Changing an antibody Fv against a HicB family antitoxin

The target is a HicB family antitoxin from Verrucomicrobiota, or possibly one domain of it. Such proteins neutralize the toxin of a bacterial toxin-antitoxin pair.

Target sequence: MTRKQIKAQAAHYAKFVEWSDEDQCFIGRCPEIMAGGVHGGDEARVYAELCQAVEEMVGLIHTDGHAMPDPLGKKDFSGKFVLRVEPAMHHRLAAKALAAGESLNSFCVKTLVKA

Starting Fv: VH: QVQLVQSGAEVKKPGASVKVSCKASGYNITKYRIHWVRQAPGQRLEWMGDILANIGYTGYNQKFKGRVTITRDTSASTAYMELSSLRSEDTAVYYCARDGKLSLRSWGQGTLVTVSS VL: DIVMTQSPLSLPVTPGEPASISCRSRQSSLFSSFPNSLAWYLQKPGQSPQLLIYKVSNRYSGVPDRFSGSGSGTDFTLKISRVEAEDVGVYYCFQTFSRPITFGGGTKLEIK

Modelled complex:
């Protein structure tokens, strides 16, 4: 694979950085590709190092002749799923959506964005 | 204080199955993976797989895929490892360990499984 | 799979003397280098493994300062500045870059 192909493949894998109280550092994770993570004191730098590490892993998998893991980002997510809640919560959400002048779905989407 | 307490030693015949438990305390089991690692006599440590206790998502070492099943019961704060179709070479000490995200931090005391005729 | 190779396999040491243990990943399979998260474990006789060093060079809580870790890329070293009788056991390096998670073959430290 070329460097450009490696970067394109690596971009499909979900990456995130989180703070670890236990380790007192930021940890960069890519669960689809890496078992553990990279770490550091600067969040932006950890993310950059994580991106590089994932590119290196993509290169390694290819060189070893192994199948590339299917990324979550490559799977067709419809944007539709079932959430089961208690009837009382369902009623409360519907009432709040009505008060806001929104569909239940639109109201829930706005709430979920804060997650 | 984080503690992992495993079930007691087992003696099994070839072809049987064994299920080892690992009861966790001192932390929220749903926040971390539990890993299973074995050590045959005189051999290196060998990772078998892990489970994210929250949703039951597992990863397995391909060497054991098809024979190892890792499960959990979050209400009991317990993870389980079941190894089927046992052979004499499966004689080992089996450990559980809590993922520290960069390392395996807390280890259980180990469970000796002996497979003999 | 990432193969971790340790040397030496056996390390007899006189008390008070230094010790050094090497851990190397398979170079030909890596694009450039490991993530910065290599760990070292000690398994004392009859005990489960215990974490000594994580993040290449960070001592875990309660680990004496005579233990130190260093390295980068594919080559890592655990050093004990002055070996004591309580240091007897098998030392393992540990990687989480790739699944399956792998340990080195171990280095048995013994008192001469």
């Amino acid at each position: 694979m070329t460097r450009k192909q490696i970067k394109a493949q690596a971009a499909h894998y979900a990456k995130f950085v989180e703070w670890s109280d236990e380790d007192q550092c930021f940890i960069g994770r890519c669960p689809e590709i890496m078992a553990g993570g990279v770490h550091g004191g600067d969040e932006a730098r950890v993310y950059a190092e994580l991106c590089q590490a994932v590119e290196e892993m993509v290169g390694l998998i290819h060189t070893d002749g192994h199948a590339m893991p299917d990324p979550l980002g490559k799977k067709d997510f419809s944007g539709k799923f079932v959430l089961r809640v208690e009837p009382a919560m369902h009623h409360r959400l519907a009432a709040k959506a009505l008060a806001a002048g929104e569909s239940l779905n639109s109201f829930c989407v706005k709430t979920l964005v804060k997650a | 204080q984080v503690q992992l307490v495993q079930s007691g030693a087992e003696v099994k015949k070839p072809g049987a199955s064994v299920k080892v438990s690992c009861k966790a305390s001192g932390y929220n089991i749903t926040k971390y993976r539990i890993h299973w690692v074995r050590q045959a006599p005189g051999q290196r440590l060998e990772w078998m797989g892990d489970i994210l206790a929250n949703i039951g998502y597992t990863g397995y070492n391909q060497k054991f895929k098809g024979r190892v099943t890792i499960t959990r019961d979050t209400s009991a704060s317990t993870a389980y490892m079941e190894l089927s179709s046992l052979r004499s070479e499966d004689t080992a000490v089996y450990y559980c360990a809590r993922d520290g995200k960069l390392s395996l931090r807390s280890w259980g005391q180990g469970t000796l499984v002996t497979v003999s005729s | 799979d990432i193969v971790m190779t340790q040397s030496p396999l056996s390390l007899p040491v006189t008390p008070g003397e230094p010790a050094s243990i090497s851990c190397r990943s398979r170079q030909s399979s890596l694009f450039s280098s490991f993530p910065n998260s290599l760990a070292w474990y000690l398994q004392k006789p009859g005990q489960s493994p215990q974490l000594l060093i994580y993040k290449v060079s960070n001592r875990y809580s309660g680990v004496p300062d005579r233990f130190s870790g260093s390295g980068s890329g594919t080559d890592f070293t655990l050093k004990i500045s002055r070996v004591e009788a309580e240091d007897v056991g098998v030392y393992y390096c540990f990687q989480t870059f790739s699944r399956p998670i792998t340990f080195g073959g171990g280095t048995k430290l013994e008192i001469k």

The site spans strands carrying Glu18, Ile27, Arg29 and His39, an acidic loop with Glu22 and Asp23, a loop from Pro31 to Gly37, and a helix bearing Ala53, Glu56 and Met57. Binder residues are marked HC (heavy chain) or LC (light chain), and unmarked residues are the target's. Numbering is sequential along each chain rather than by an antibody scheme. All structures and effects on binding here come from prediction, not from laboratory tests.

The first trial changes HC arginine 105 to lysine. The arginine, in CDR-H3, forms salt bridges with Glu22 and Asp23. Against this target, the variant is predicted to be about as good a binder as the starting design. Lysine keeps the salt bridges, suggesting that either positive side chain suits the acidic loop. The arginine stays.

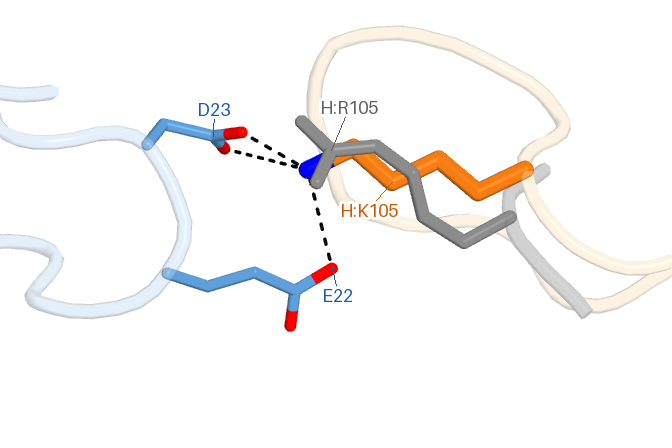
HC arginine 105 to lysine beside Glu22 and Asp23, with the old side chain gray, the new one orange and target residues blue. Dashes in these pictures mark polar contacts in a single prediction; the text follows the consensus of the predictions, so the two can differ.

Next comes LC arginine 99 to phenylalanine, in CDR-L3, where the arginine rests against Ala35. The variant shows poorer predicted binding. No reliable pose emerges, so the cause is uncertain, though a rigid ring may be a poor substitute for a flexible, polar side chain beside this loop. The change is dropped.

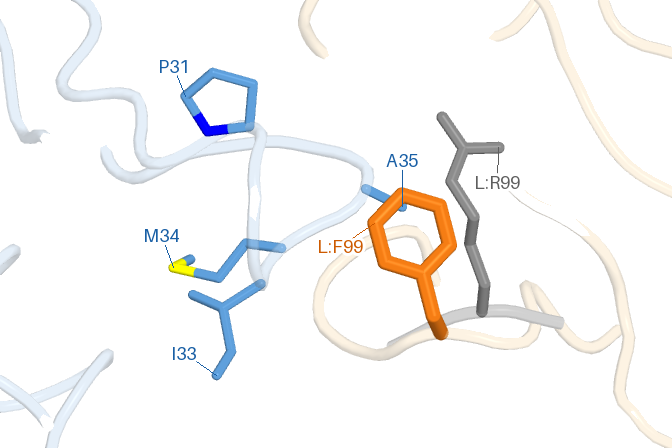
LC arginine 99 to phenylalanine, with Pro31, Ile33, Met34 and Ala35.

LC phenylalanine 97 to tyrosine adds a hydroxyl to a CDR-L3 ring that lies against Met34, Ala53 and Met57. Computed affinity holds steady. Tyrosine keeps both methionine contacts, loses Ala53 and forms a backbone hydrogen bond with Ala35. The hydroxyl seems to add little on this nonpolar patch, and the change is not kept.

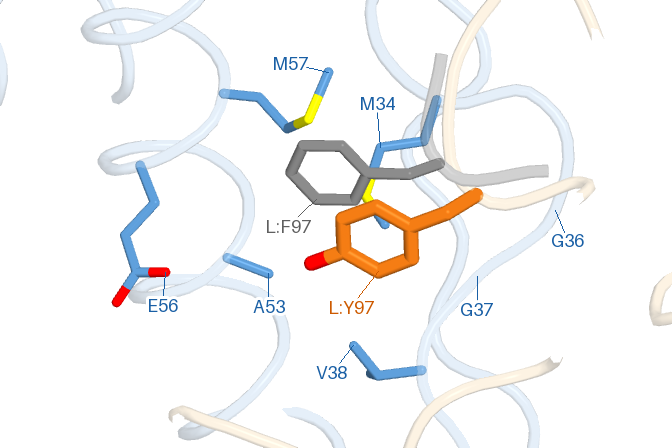
LC phenylalanine 97 to tyrosine, with Met34, Ala53, Glu56 and Met57 among the residues drawn.

The following trial changes LC isoleucine 101 to alanine, at a CDR-L3 position in contact with Ala35. Once this is made, the binder is expected to grip the target more tightly. Alanine only grazes Ala35, while HC Tyr57 gains contact with Leu72. Removing bulk may let the Fv settle into a closer fit. This becomes the best design so far.

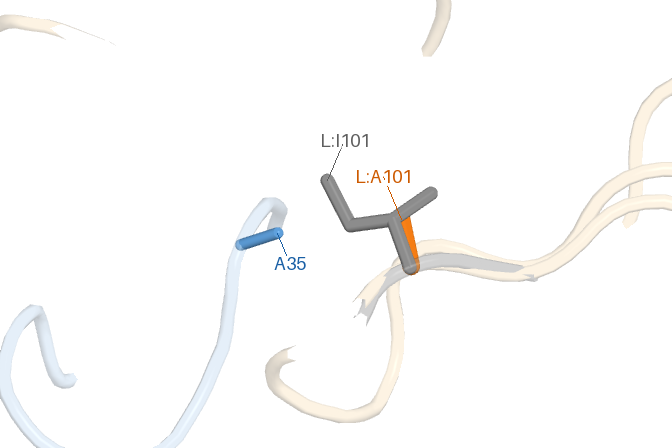
LC isoleucine 101 to alanine near Ala35, with the old binder laid onto the new pose.

Two changes then come together, HC tyrosine 32 to glutamate and LC phenylalanine 97 to leucine. The tyrosine, in CDR-H1, only brushes Glu22, and the phenylalanine meets Met34, Ala53 and Met57. Carrying both, the design is predicted to be a stronger binder. The glutamate has no consistent target contact, the leucine keeps both methionines, and HC Lys101 now lies against Arg29. Leucine plausibly suits the nonpolar patch, but neither change is tried alone, so neither can take the credit. Both are carried forward.

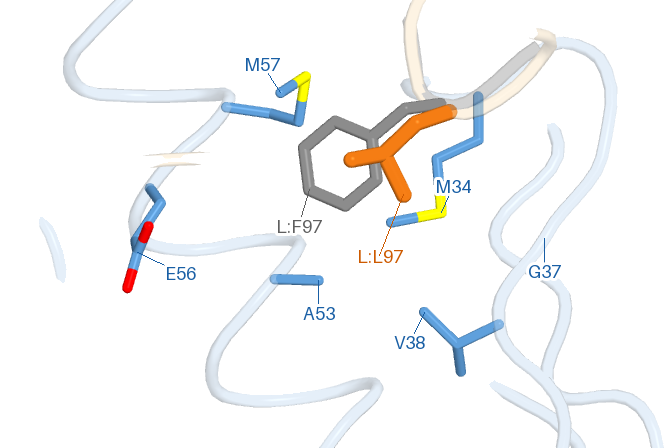
LC phenylalanine 97 to leucine, with Met34, Ala53, Glu56 and Met57 among the residues drawn.

HC glycine 100 to threonine puts a side chain on a CDR-H3 residue that just reaches Asp23. The variant is modelled as a worse binder than the best design so far. Threonine makes only marginal contact with Glu22 and Asp23, while HC Lys101 leaves Arg29 and LC Lys55 loses its hydrogen bond to the Asp23 backbone. A branched residue may disturb a loop shape that glycine allows. The glycine stays.

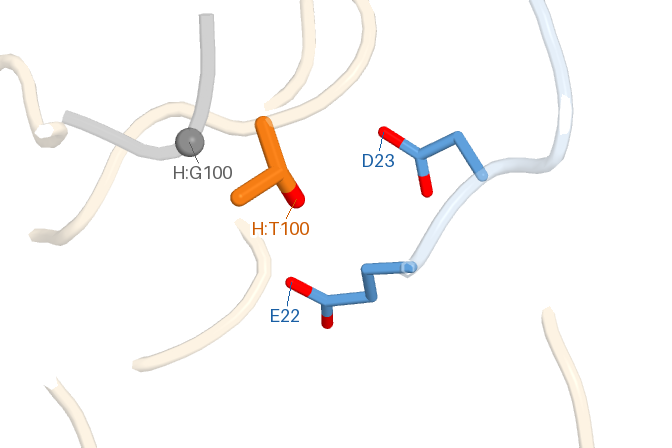
HC glycine 100 to threonine, beside Glu22 and Asp23.

Next is LC threonine 96 to isoleucine, in CDR-L3. The threonine touches Ala35 and forms backbone hydrogen bonds with Ala35 and Gly36. The variant shows essentially unchanged predicted binding. Isoleucine lies against both residues and keeps the Gly36 bond, but the backbone bonds from LC positions 96 and 98 to Ala35 disappear. Added packing may offset that loss. The change is not kept.

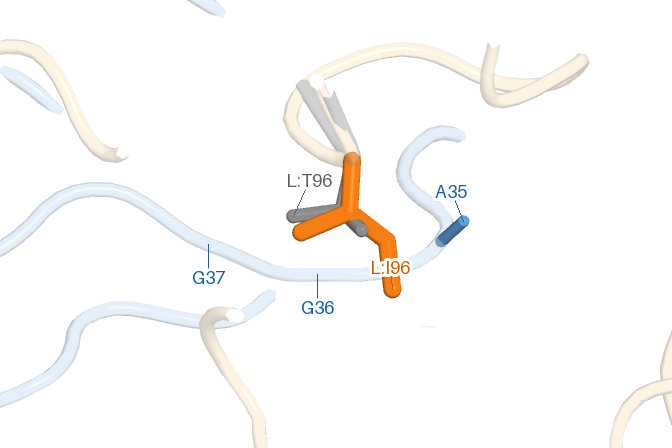
LC threonine 96 to isoleucine, with Ala35, Gly36 and Gly37.

LC phenylalanine 31 to leucine alters a CDR-L1 residue that has no consistent target contact in the best design so far. With this change, computed affinity rises. Leucine sits against Glu56 and Met57, and neighboring LC Ser32 gains a hydrogen bond to Glu56, although LC Leu30 and LC Phe34 lose contacts with the helix. Farther off, HC Ile55 and HC Tyr57 gain hydrogen bonds to Lys75 and Asp70. The smaller nonpolar side chain probably fits the helix surface more readily than the ring. The change is carried forward.

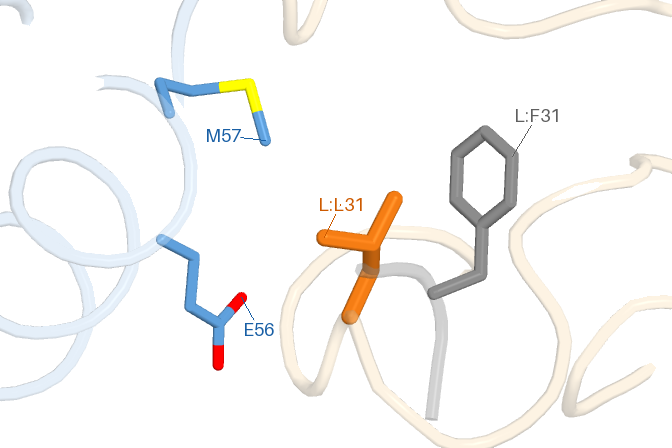
LC phenylalanine 31 to leucine, with Glu56 and Met57.

The next trial pairs LC serine 32 to lysine with LC threonine 96 to isoleucine. The serine hydrogen bonds to Glu56, and the threonine pairs with the backbone of Ala35 and Gly36. Once both are made, the binder is expected to hold the target more loosely. Lysine finds no lasting contact, despite the acidic Glu56 nearby. Isoleucine again loses the Ala35 bond, as does LC Ser98, though LC Leu97 gains one. Either change could be responsible, and both are dropped.

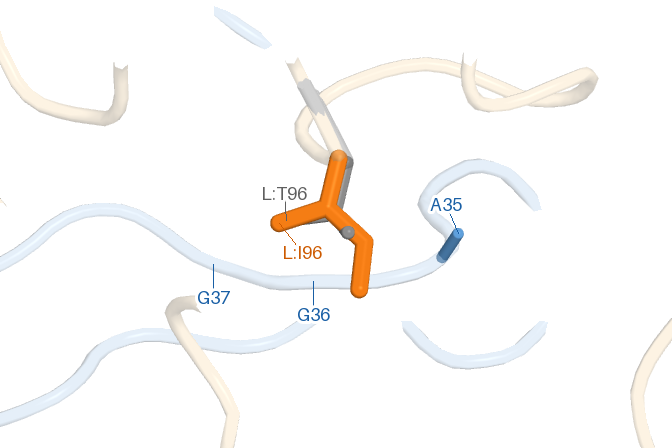
LC threonine 96 to isoleucine within the paired trial, with Ala35, Gly36 and Gly37.

LC threonine 96 to isoleucine is then tried alone on the best design so far, where the threonine still pairs with Ala35 and Gly36. Carrying it, the design is predicted to be a weaker binder. The backbone bond to Ala35 goes again, and LC Leu31 loses Met57. The same change was neutral before LC Leu31 arrived, so its cost appears to depend on the surrounding fit. It could also explain the paired result without any penalty from the lysine. The threonine stays.

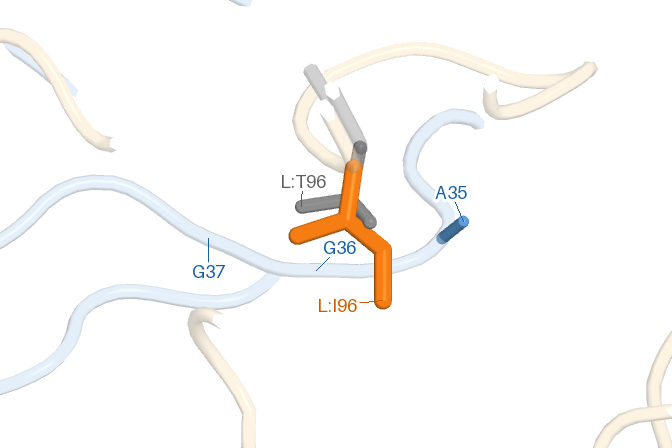
LC threonine 96 to isoleucine on its own, with Ala35, Gly36 and Gly37.

HC lysine 101 to glycine removes a CDR-H3 side chain that forms a salt bridge with Glu18 and lies along Ile27 and Arg29. The residue also has a backbone hydrogen bond with Gly37. The variant is modelled as a worse binder than the best design so far. Glycine hardly reaches Ile27 and Arg29, and the Glu18 and Gly37 interactions vanish. Lysine probably contributes through both its charged tip and its long nonpolar stem, and it is retained.

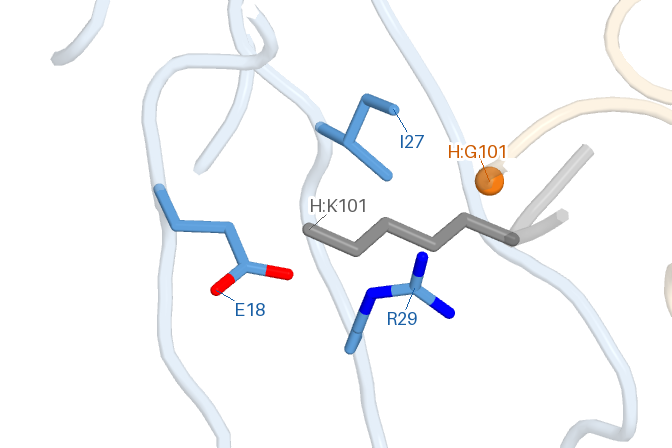
HC lysine 101 to glycine, with Glu18, Ile27 and Arg29.

On the other chain, LC alanine 101 to tyrosine replaces the residue that grazes Ala35. The variant shows much poorer predicted binding. There is no dependable pose from which to read contacts. Still, with alanine outperforming both isoleucine and tyrosine, the likely explanation is that this position has little room. The alanine stays.

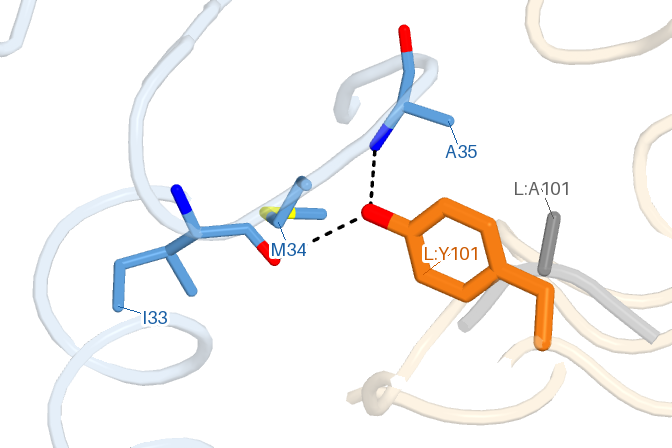
LC alanine 101 to tyrosine, with Ile33, Met34 and Ala35.

LC lysine 55 to arginine keeps the charge of a CDR-L2 residue that touches His39 and hydrogen bonds to the Asp23 backbone. Computed affinity falls. Arginine keeps the His39 contact but not the hydrogen bond, perhaps because its broad, flat tip cannot take up the position of lysine's amino group. The change is dropped.

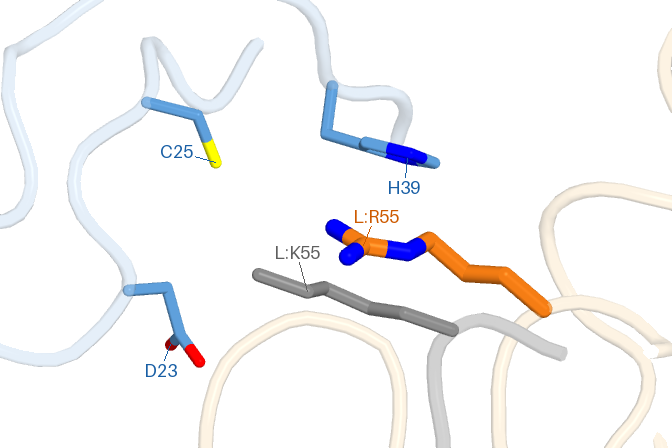
LC lysine 55 to arginine, with Asp23, Cys25 and His39.

Next comes HC arginine 33 to isoleucine, in CDR-H1. The arginine touches Pro31 and hydrogen bonds to the backbone of Pro31, Met34 and Ala35, but sits close to the positively charged Arg29. Once the change is made, the binder is expected to grip about as tightly as before. Isoleucine gives up those bonds and rests against Arg29. Relief from charge repulsion may balance the loss. The arginine stays.

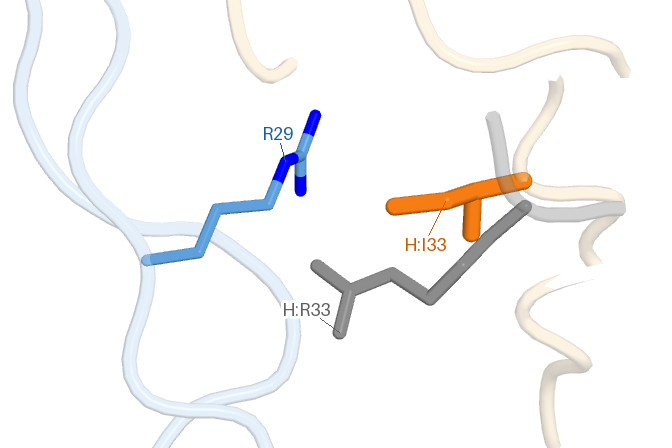
HC arginine 33 to isoleucine near Arg29, with the old binder laid onto the new pose.

LC asparagine 36 to leucine replaces a CDR-L1 residue that hydrogen bonds with both the backbone and the side chain of His39. Carrying it, the design is predicted to be a weaker binder. Leucine scarcely touches His39, and LC Leu31 loses Glu56 and Met57. Although similar in size, leucine lacks the amide that this polar spot seems to need. The change is not kept.

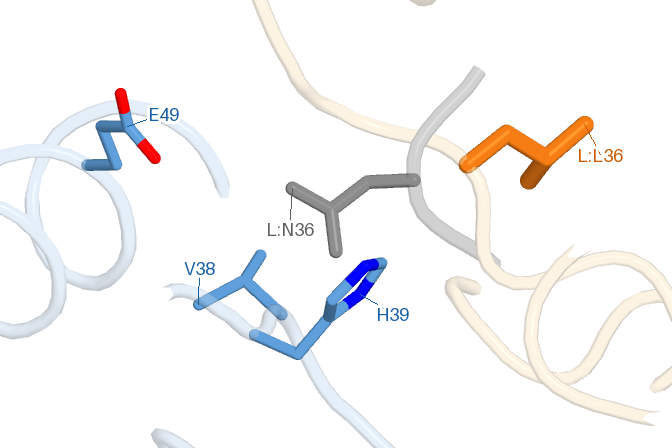
LC asparagine 36 to leucine, with Val38, His39 and Glu49.

HC lysine 101 to asparagine returns to the residue that meets Glu18, Ile27, Arg29 and Gly37. The variant is modelled as a much worse binder than the best design so far. Asparagine lies against Asp23 and Ile27, with no link to Glu18 or Gly37. Like glycine, it lacks the reach and charge that probably matter here, though the contacts do not explain why the drop is larger. The lysine stays.

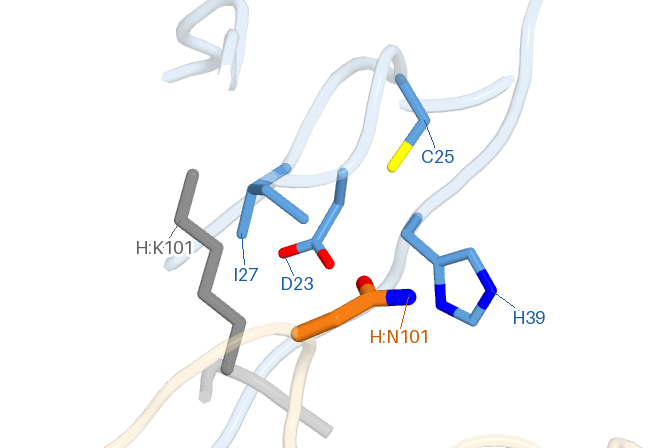
HC lysine 101 to asparagine, with Asp23, Cys25, Ile27 and His39, and the old binder laid onto the new pose.

HC leucine 102 to phenylalanine enlarges a CDR-H3 residue seated against Ile27, Gly37 and His39. The variant shows much poorer predicted binding. The ring keeps Ile27 and His39 but trades Gly37 for Asp23, and neighboring HC Lys101 switches its salt bridge from Glu18 to Glu22. The extra bulk seems to push the loop out of position. The change is dropped.

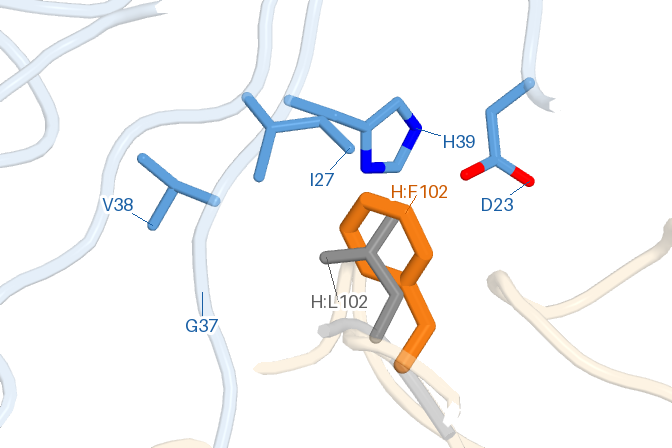
HC leucine 102 to phenylalanine, with Asp23, Ile27, Gly37, Val38 and His39.

The best design overall combines HC tyrosine 32 to glutamate, LC phenylalanine 31 to leucine, LC phenylalanine 97 to leucine and LC isoleucine 101 to alanine. It is predicted to bind far better than the starting design, with moderate confidence in the modelled interface.

Final Fv: VH: QVQLVQSGAEVKKPGASVKVSCKASGYNITKERIHWVRQAPGQRLEWMGDILANIGYTGYNQKFKGRVTITRDTSASTAYMELSSLRSEDTAVYYCARDGKLSLRSWGQGTLVTVSS VL: DIVMTQSPLSLPVTPGEPASISCRSRQSSLLSSFPNSLAWYLQKPGQSPQLLIYKVSNRYSGVPDRFSGSGSGTDFTLKISRVEAEDVGVYYCFQTLSRPATFGGGTKLEIK

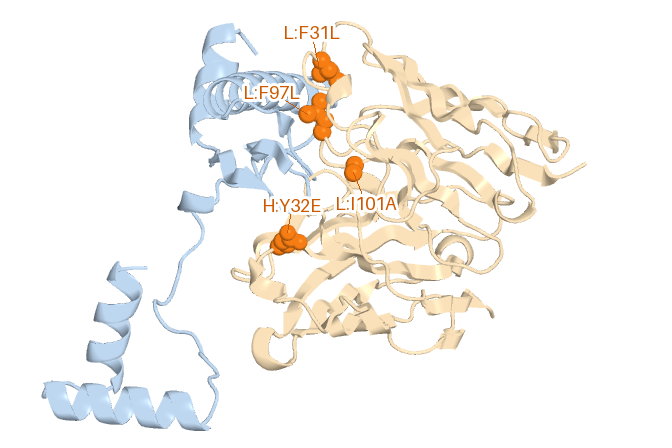
The final complex, with the target pale blue, the binder pale orange and the side chains that differ from the start as orange spheres.

The predictions favor a CDR-H3 that brings positive charge to the target's acidic residues: lysine at HC 101 for Glu18, and arginine or lysine at HC 105 for Glu22 and Asp23. Between them, leucine at HC 102 fits against Ile27, Gly37 and His39, while HC 100 does better as glycine than as threonine. Around His39 and the Asp23 backbone, they favor the hydrogen bonding of LC Asn36 and LC Lys55.

Along the loop from Pro31 to Gly37, the modelled interface relies largely on bonds to the target's backbone, favoring threonine at LC 96, arginine at LC 99 and a small residue at LC 101. The surface around Met34, Glu56 and Met57 takes nonpolar side chains, with leucine preferred at LC 31 and accommodated at LC 97. The predictions argue against aromatic rings at HC 102, LC 99 and LC 101, against short, uncharged residues at HC 101, and against trading the hydrogen bonds to His39 for a nonpolar side chain.